Side-chain chemistry of a minibinder against ribonuclease VapC

This site on ribonuclease VapC from Methanotrichaceae mixes hydrophobic side chains, glycine-rich loops and charges of both signs. The problem is to cover its nonpolar surface without depriving polar groups of partners.

Target sequence: MIVLDTSALIDLFRGGEEVKGVIGGDVTTTIINYYEIFVGIRRYRSKTEEKFFRRFFSDIRILDFNLTAAERSSEIMARLMDLGISINAFDILISGIAVASGGETLMTKDRDFLSIAKVTELNIKVY

Starting binder, 67 residues: MKTLLEILESAKDDNRDLIEAAEDRGFDAQADAGRAAVDKVENSDLSFGSKFRILSDAMDRIEDVLA

Backbone model:
């Protein structure tokens, strides 16, 4: 199961070349990434982008932020704080959801995830 | 759960269904555009995102006239 971060979702919409890295795996995203995409859609009123993502998201599982995800996210946050590392809270929640849901790989352009990779078993591919 | 290839095949099948519905209701221009979109996706080496956007745009056009 491959978890697509917001930056990877945007690249899919724009026709980026990352498809080779994910073509053989089941694709998913998190409810946090859904939220971030739709904030952008509503702010810029892009009907084409909205239709694209409503169709795309209807074909994939949207991973929920549940109790298990909250526990995994809190563990990740605490470990990063012990190392003196400050990371965007949404990136931590995304990682906790991915771990809690049995995600194997997280795909992202956000280099902040390199720090998260130090404290989790999640295979994070920053491209 | 689906791969990107399965998502693309599903989108092509959805297009074919909408194309048929458009033809049945006399929206030949939209049906023709839908067929061209599926043909382009099948005969190109475009990225998944570009292919899915082409299919999504064609479905949007058909859905707008069927609404």
């Amino acid at each position: 199961m491959i978890v697509l971060d917001t930056s990877a979702l945007i690249d899919l919409f724009r026709g980026g070349e990352e498809v080779k890295g994910v073509i053989g795996g089941d694709v998913t995203t998190t409810i946090i990434n859904y939220y971030e995409i739709f904030v952008g859609i509503r702010r810029y009123r892009s009907k084409t982008e909205e239709k694209f993502f409503r169709r795309f998201f209807s074909d994939i599982r949207i991973l929920d932020f549940n109790l298990t995800a909250a526990e995994r996210s809190s563990e990740i946050m605490a470990r990063l704080m012990d190392l003196g590392i400050s990371i965007n809270a949404f990136d931590i929640l995304i990682s906790g959801i991915a771990v809690a849901s049995g995600g194997e790989t997280l795909m992202t352009k956000d280099r902040d995830f390199l720090s998260i990779a130090k404290v989790t078993e999640l295979n994070i591919k920053v491209y | 759960m689906k791969t990107l290839l399965e998502i693309l095949e599903s989108a092509k099948d959805d297009n074919r269904d909408l194309i048929e519905a458009a033809e049945d209701r006399g929206f030949d221009a939209q049906a023709d555009a839908g067929r061209a979109a599926v043909d382009k996706v099948e005969n190109s080496d475009l990225s998944f995102g570009s292919k899915f956007r082409i299919l999504s745009d064609a479905m949007d056009r058909i859905e707008d006239v069927l609404a």

All structures and binding outcomes here come from computation, not measurement. The binder meets the site with its N-terminal loop, helix 1, helix 3 and the loop leading into helix 3. Residues belong to the binder unless marked as the target's, and each round starts from the running best.

Round 1. Flag on p.Phe48Met + p.Met59Phe: possible affinity loss predicted. In helix 3, Phe48 rests against target Leu12 and Phe56, whereas methionine meets target Ile23 instead. Position 59 still touches target Arg55, but Phe52 and Glu63 lose their contacts with that arginine. Either change could be responsible, and neither is kept.

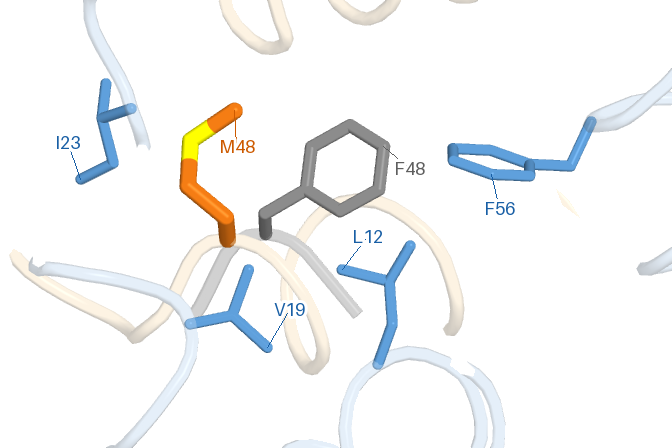
The change p.Phe48Met, with the old side chain gray, the new one orange, and target Leu12, Val19, Ile23 and Phe56 blue. Dashes in these pictures mark polar contacts in a single prediction; the description keeps to bonds found in a majority of the models.

Round 2. Our model suggests that p.Phe52Tyr + p.Ser56Asp hinders recognition of the target. Tyr52, in helix 3, preserves the ring's contacts and adds hydrogen bonds to target Asp59 and nearby backbone. Asp56 replaces a hydrogen bond to target Arg55 with a salt bridge, while Asp60 switches its bridge to target Lys51. Stripping water from the new polar groups may cost more than their bonds repay. Both changes are dropped.

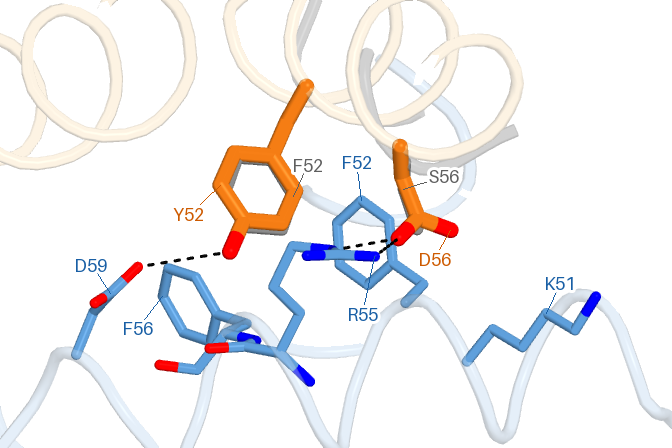
The changes p.Phe52Tyr + p.Ser56Asp beside target Lys51, Phe52, Arg55, Phe56 and Asp59.

Round 3. For binding to the target, p.Asp57Asn + p.Asp60Asn is predicted to be beneficial. Position 57 grazes target Thr48 before and after. Asn60 stays against target Lys51 and hydrogen-bonds to target Arg55, where aspartate makes a salt bridge. Neutral amides may be cheaper to bury or may ease repulsion along helix 3, though their separate effects are unknown. This variant becomes the running best.

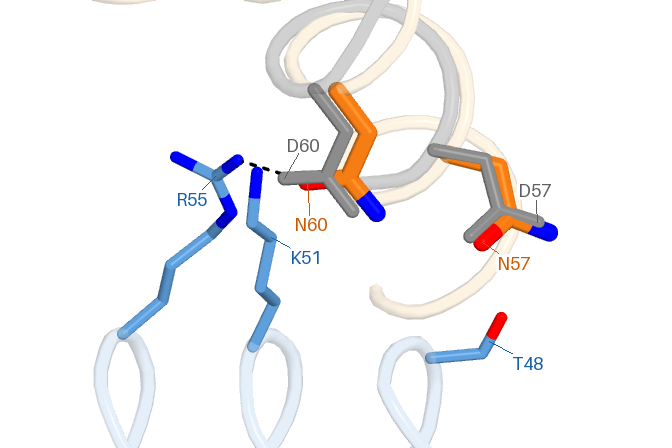
The changes p.Asp57Asn + p.Asp60Asn beside target Thr48, Lys51 and Arg55.

Round 4. Relative to the running best, p.Thr3Tyr greatly weakens the modelled association. Thr3, in the N-terminal loop, lies against target Gly24 and Gly25. The variant cannot be placed reliably, perhaps because a ring does not fit so close to the target backbone. Threonine stays.

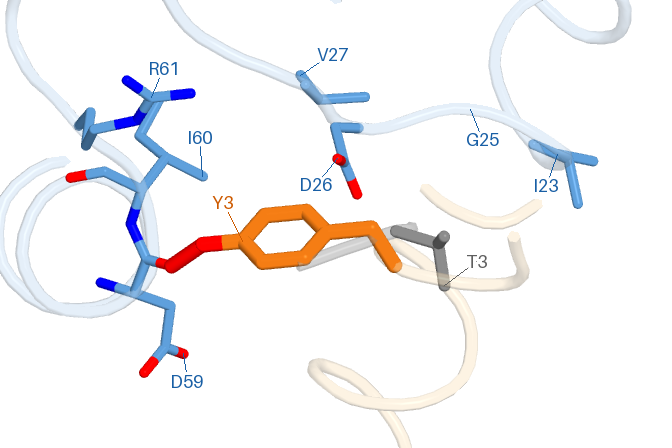
The change p.Thr3Tyr near target Ile23, Gly25, Asp26 and Val27.

Round 5. Following p.Ile7Phe, the target is expected to be bound far worse than by the running best. Ile7, in helix 1, nestles against target Phe56 and Asp59. Phenylalanine gives no dependable binding geometry, suggesting that hydrophobicity alone is insufficient here. Isoleucine stays.

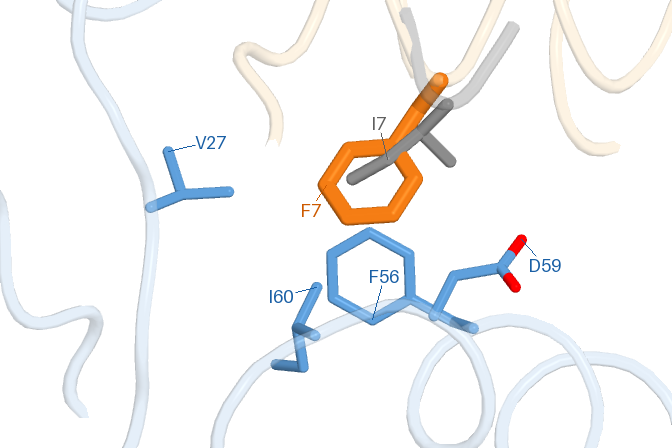
The change p.Ile7Phe near target Val27, Phe56, Asp59 and Ile60.

Round 6. Consider p.Met1Lys + p.Leu4Met. It badly hurts predicted binding. The first residue leaves target Met1 and Asp26 for target Ser58, Asp59 and Ile60. In helix 1, Met4 retains leucine's contacts with target Val22 and Val27 but trades target Phe56 for Ile23. Branched leucine may fill this patch better, although either change could explain the loss. Neither is kept.

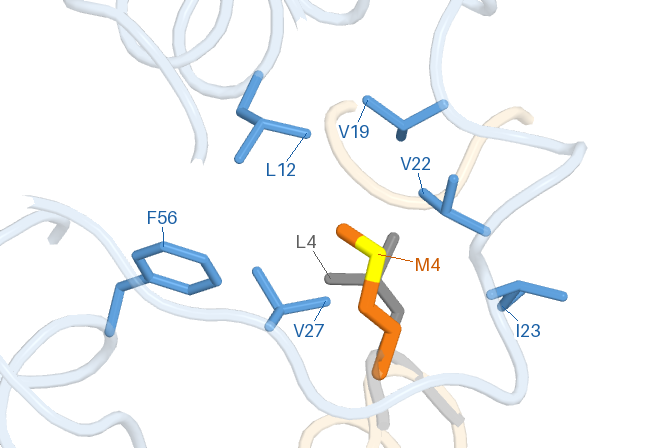
The change p.Leu4Met among target Val22, Ile23, Val27 and Phe56.

Round 7. Flag on p.Thr3Tyr + p.Met59Tyr: a large affinity loss is predicted. Thr3 normally meets target Gly24 and Gly25, and Met59 lies along target Arg55, but no credible complex emerges with the tyrosines. Tyr3 alone is predicted to be very damaging in round 4, so little can be inferred about Tyr59. Both are discarded.

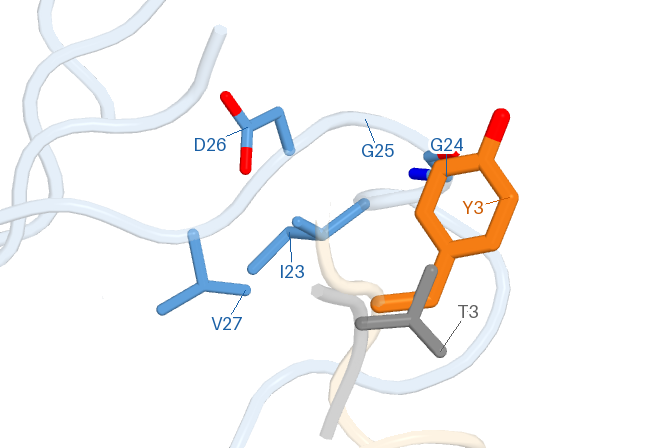
The change p.Thr3Tyr beside the target stretch from Ile23 to Val27.

Round 8. Our model suggests that p.Phe48Tyr + p.Glu63Asp severely hinders recognition. Tyr48 still touches target Leu12 but loses target Phe56 and a backbone hydrogen bond to target Glu18. Asp63, further along helix 3, preserves the salt bridge to target Arg55. A hydroxyl in hydrophobic surroundings is a plausible cause, though it is not tested alone. The running best stands.

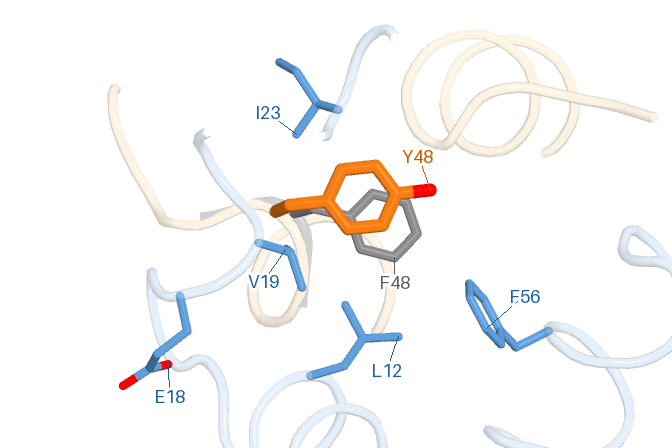
The change p.Phe48Tyr near target Leu12, Glu18 and Phe56.

Round 9. For binding to the target, p.Phe48Met + p.Met59Thr is computed to be strongly detrimental. Met48 only brushes target Leu12 and Glu18, and the shorter Thr59 scarcely reaches target Arg55. Phe52 also slips off target Arg55 and Phe56. As in round 1, methionine seems a poor substitute for a flat ring, but again a second change clouds the inference. Neither is kept.

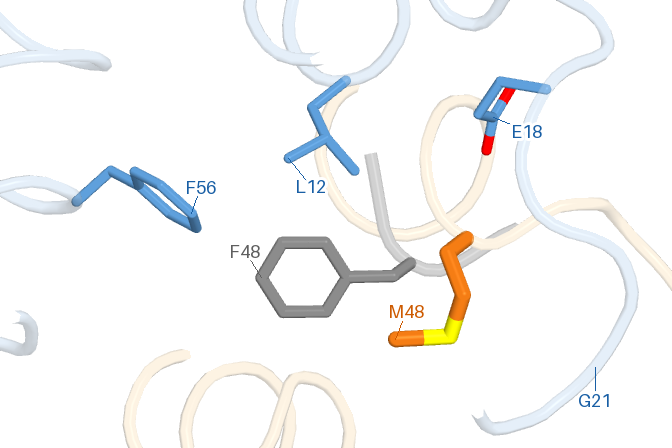
The change p.Phe48Met near target Leu12, Glu18, Gly21 and Phe56.

Round 10. Relative to the running best, p.Arg61Ser strengthens the predicted association. Neither side chain at this helix 3 position makes a persistent contact with the target, so the contacts do not explain the gain. Ser61 joins Asn57 and Asn60 in the running best.

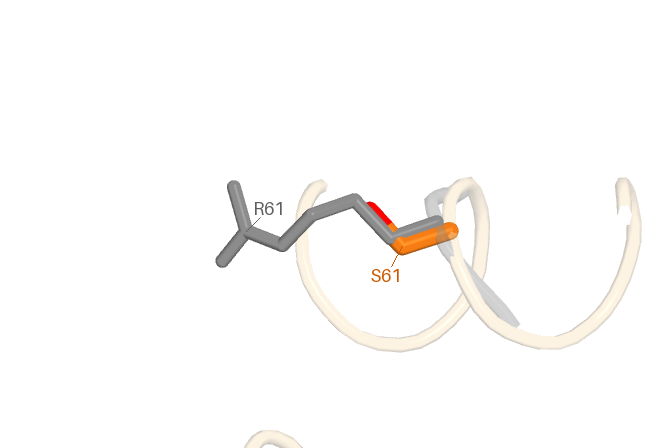
The change p.Arg61Ser, with no target residue close enough to draw.

Round 11. Following p.Leu4Arg + p.Phe48Val, the target is expected to be bound much more weakly. Leu4 and Phe48 converge on target Phe56 from different helices, and the variant has no trustworthy placement. Arginine probably brings charge into a nonpolar patch, while valine may leave a gap. Both are rejected.

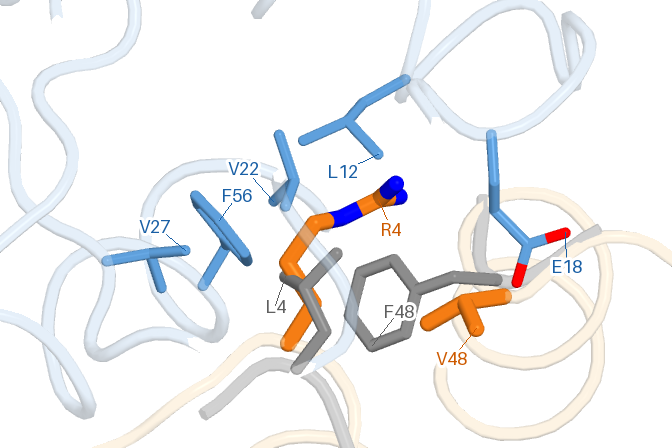
The variant p.Leu4Arg + p.Phe48Val laid onto the earlier design's pose, with target Leu12, Val22, Val27 and Phe56.

Round 12. Consider p.Lys2Asn + p.Asn57Ala. It sharply reduces modelled binding. Asn2 keeps the loop's backbone hydrogen bond to target Val27 but forfeits lysine's salt bridge to target Asp59. Ala57 gives up a faint contact with target Thr48, and Ser56 loses its hydrogen bond to target Arg55. The missing charge pair may contribute, but is not isolated. Neither change is kept.

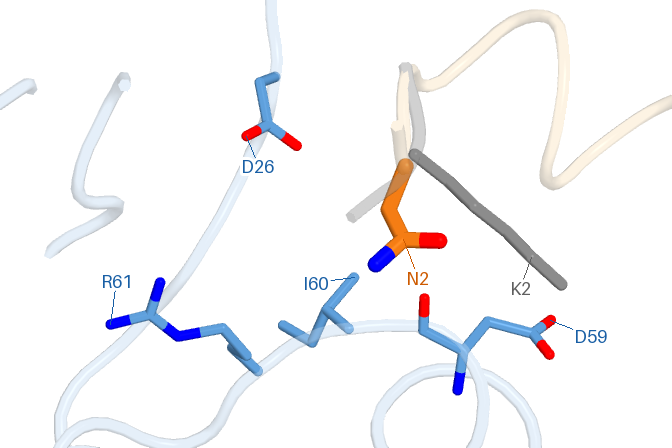
The change p.Lys2Asn near target Asp26, Asp59, Ile60 and Arg61.

Round 13. Flag on p.Ser10Ala + p.Arg53Ser: a large loss of computed affinity. Ala10, in helix 1, sheds a marginal contact with target Asp59. Ser53, in helix 3, still touches target Phe52 but lacks arginine's hydrogen bond to the backbone of target Phe13, presumably because it is too short. The pair is dropped.

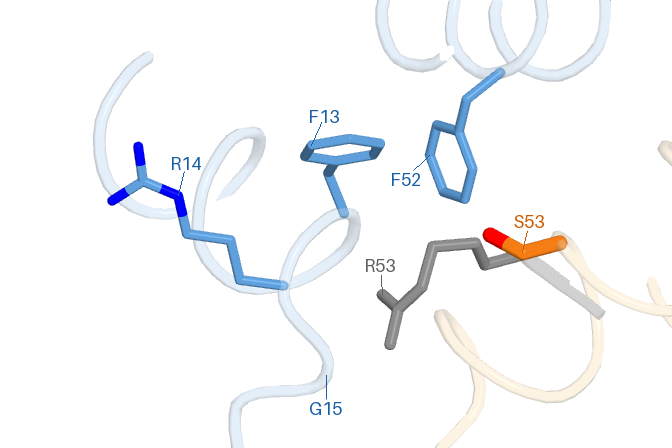
The change p.Arg53Ser beside target Phe13, Arg14, Gly15 and Phe52.

Round 14. Our model suggests that p.Gly49Tyr + p.Arg53His greatly hinders recognition. Where Gly49 in helix 3 only skims the surface, tyrosine spreads over target Asp11, Leu12 and Gly15 through Glu18. However, His53 and Ser47 lack the earlier hydrogen bonds to the target backbone, and Leu4 leaves target Phe56. Added bulk may displace the binder, or the loss of arginine's reach may suffice. Neither change is kept.

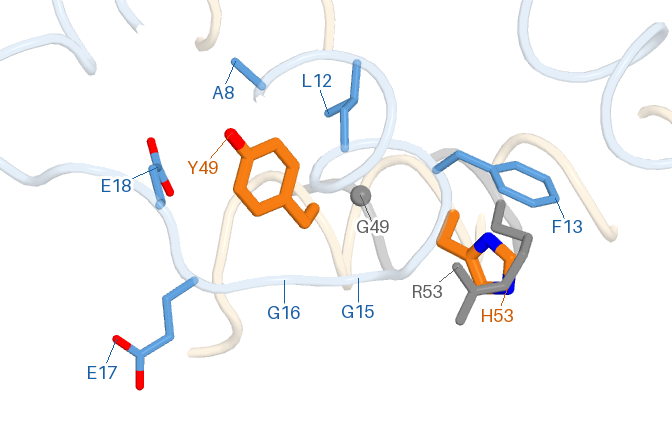
The changes p.Gly49Tyr + p.Arg53His beside target Leu12, Phe13 and Gly15 through Glu18.

Round 15. For binding to the target, p.Lys2Leu + p.Ile7Glu is predicted to be highly detrimental. Both original residues contact target Asp59, and the variant's contacts are too uncertain to describe. Removing a positive partner while placing a carboxylate nearby plausibly turns attraction into repulsion. The running best stands.

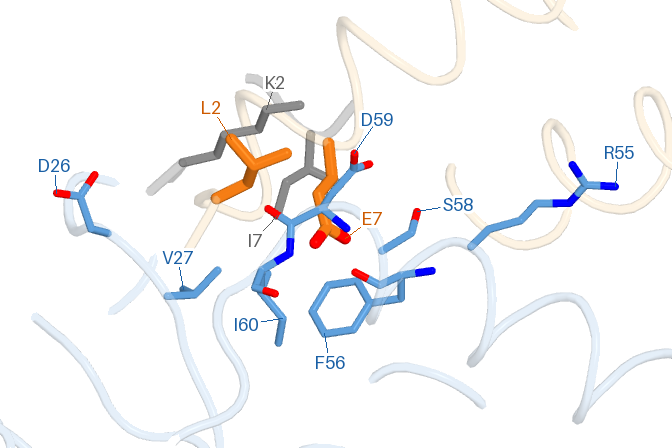
The variant p.Lys2Leu + p.Ile7Glu laid onto the earlier design's pose, with target Val27, Phe56 and Asp59.

Round 16. Relative to the running best, p.Ile7Met greatly weakens the computed association. Met7 keeps contact with target Phe56 and Asp59 and adds target Ile60, but Lys2 loses its backbone hydrogen bond to target Val27, and Leu4 shifts off target Val22. Together with round 5, this suggests that compact isoleucine helps seat the N-terminal segment. Isoleucine stays.

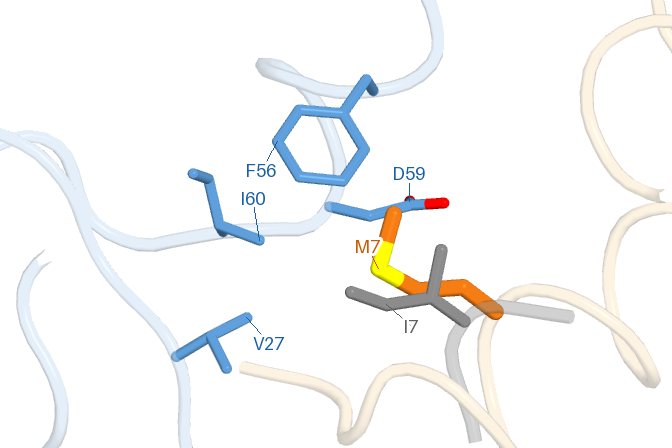
The change p.Ile7Met near target Val27, Phe56, Asp59 and Ile60.

The best design overall is that of round 10, carrying p.Asp57Asn + p.Asp60Asn + p.Arg61Ser. Its interface is confidently modelled, and its predicted binding is far better than that of the start.

Final sequence: MKTLLEILESAKDDNRDLIEAAEDRGFDAQADAGRAAVDKVENSDLSFGSKFRILSNAMNSIEDVLA

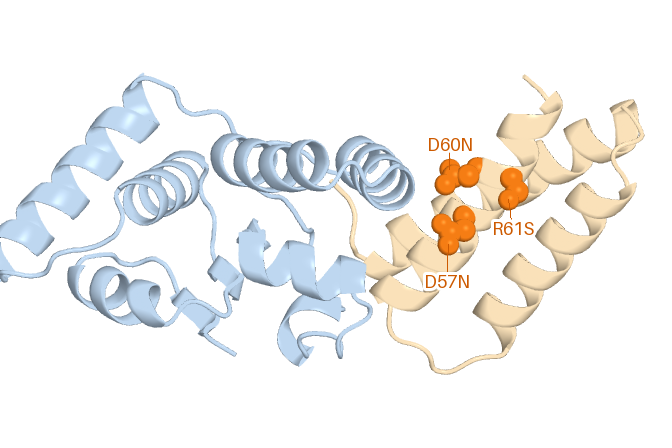
The final complex, with the target pale blue, the binder pale orange and side chains that differ from the start as orange spheres.

The predictions favor closely fitted hydrophobic side chains around target Phe56: leucine at 4, isoleucine at 7 and phenylalanine at 48 and 52. Of these, only position 7 is tested alone. Around this core they favor a small residue at 3, lysine at 2 for target Asp59, and arginine at 53 to reach the target backbone. Facing target Lys51 and Arg55, they favor Ser56, Met59, Asn60 and Glu63, with neutral polar residues nearby at 57 and 61. They disfavor bulky rings at 3 and 7, and possibly at 49, as well as charges or hydroxyls in the core and new contacts gained at the expense of existing backbone hydrogen bonds.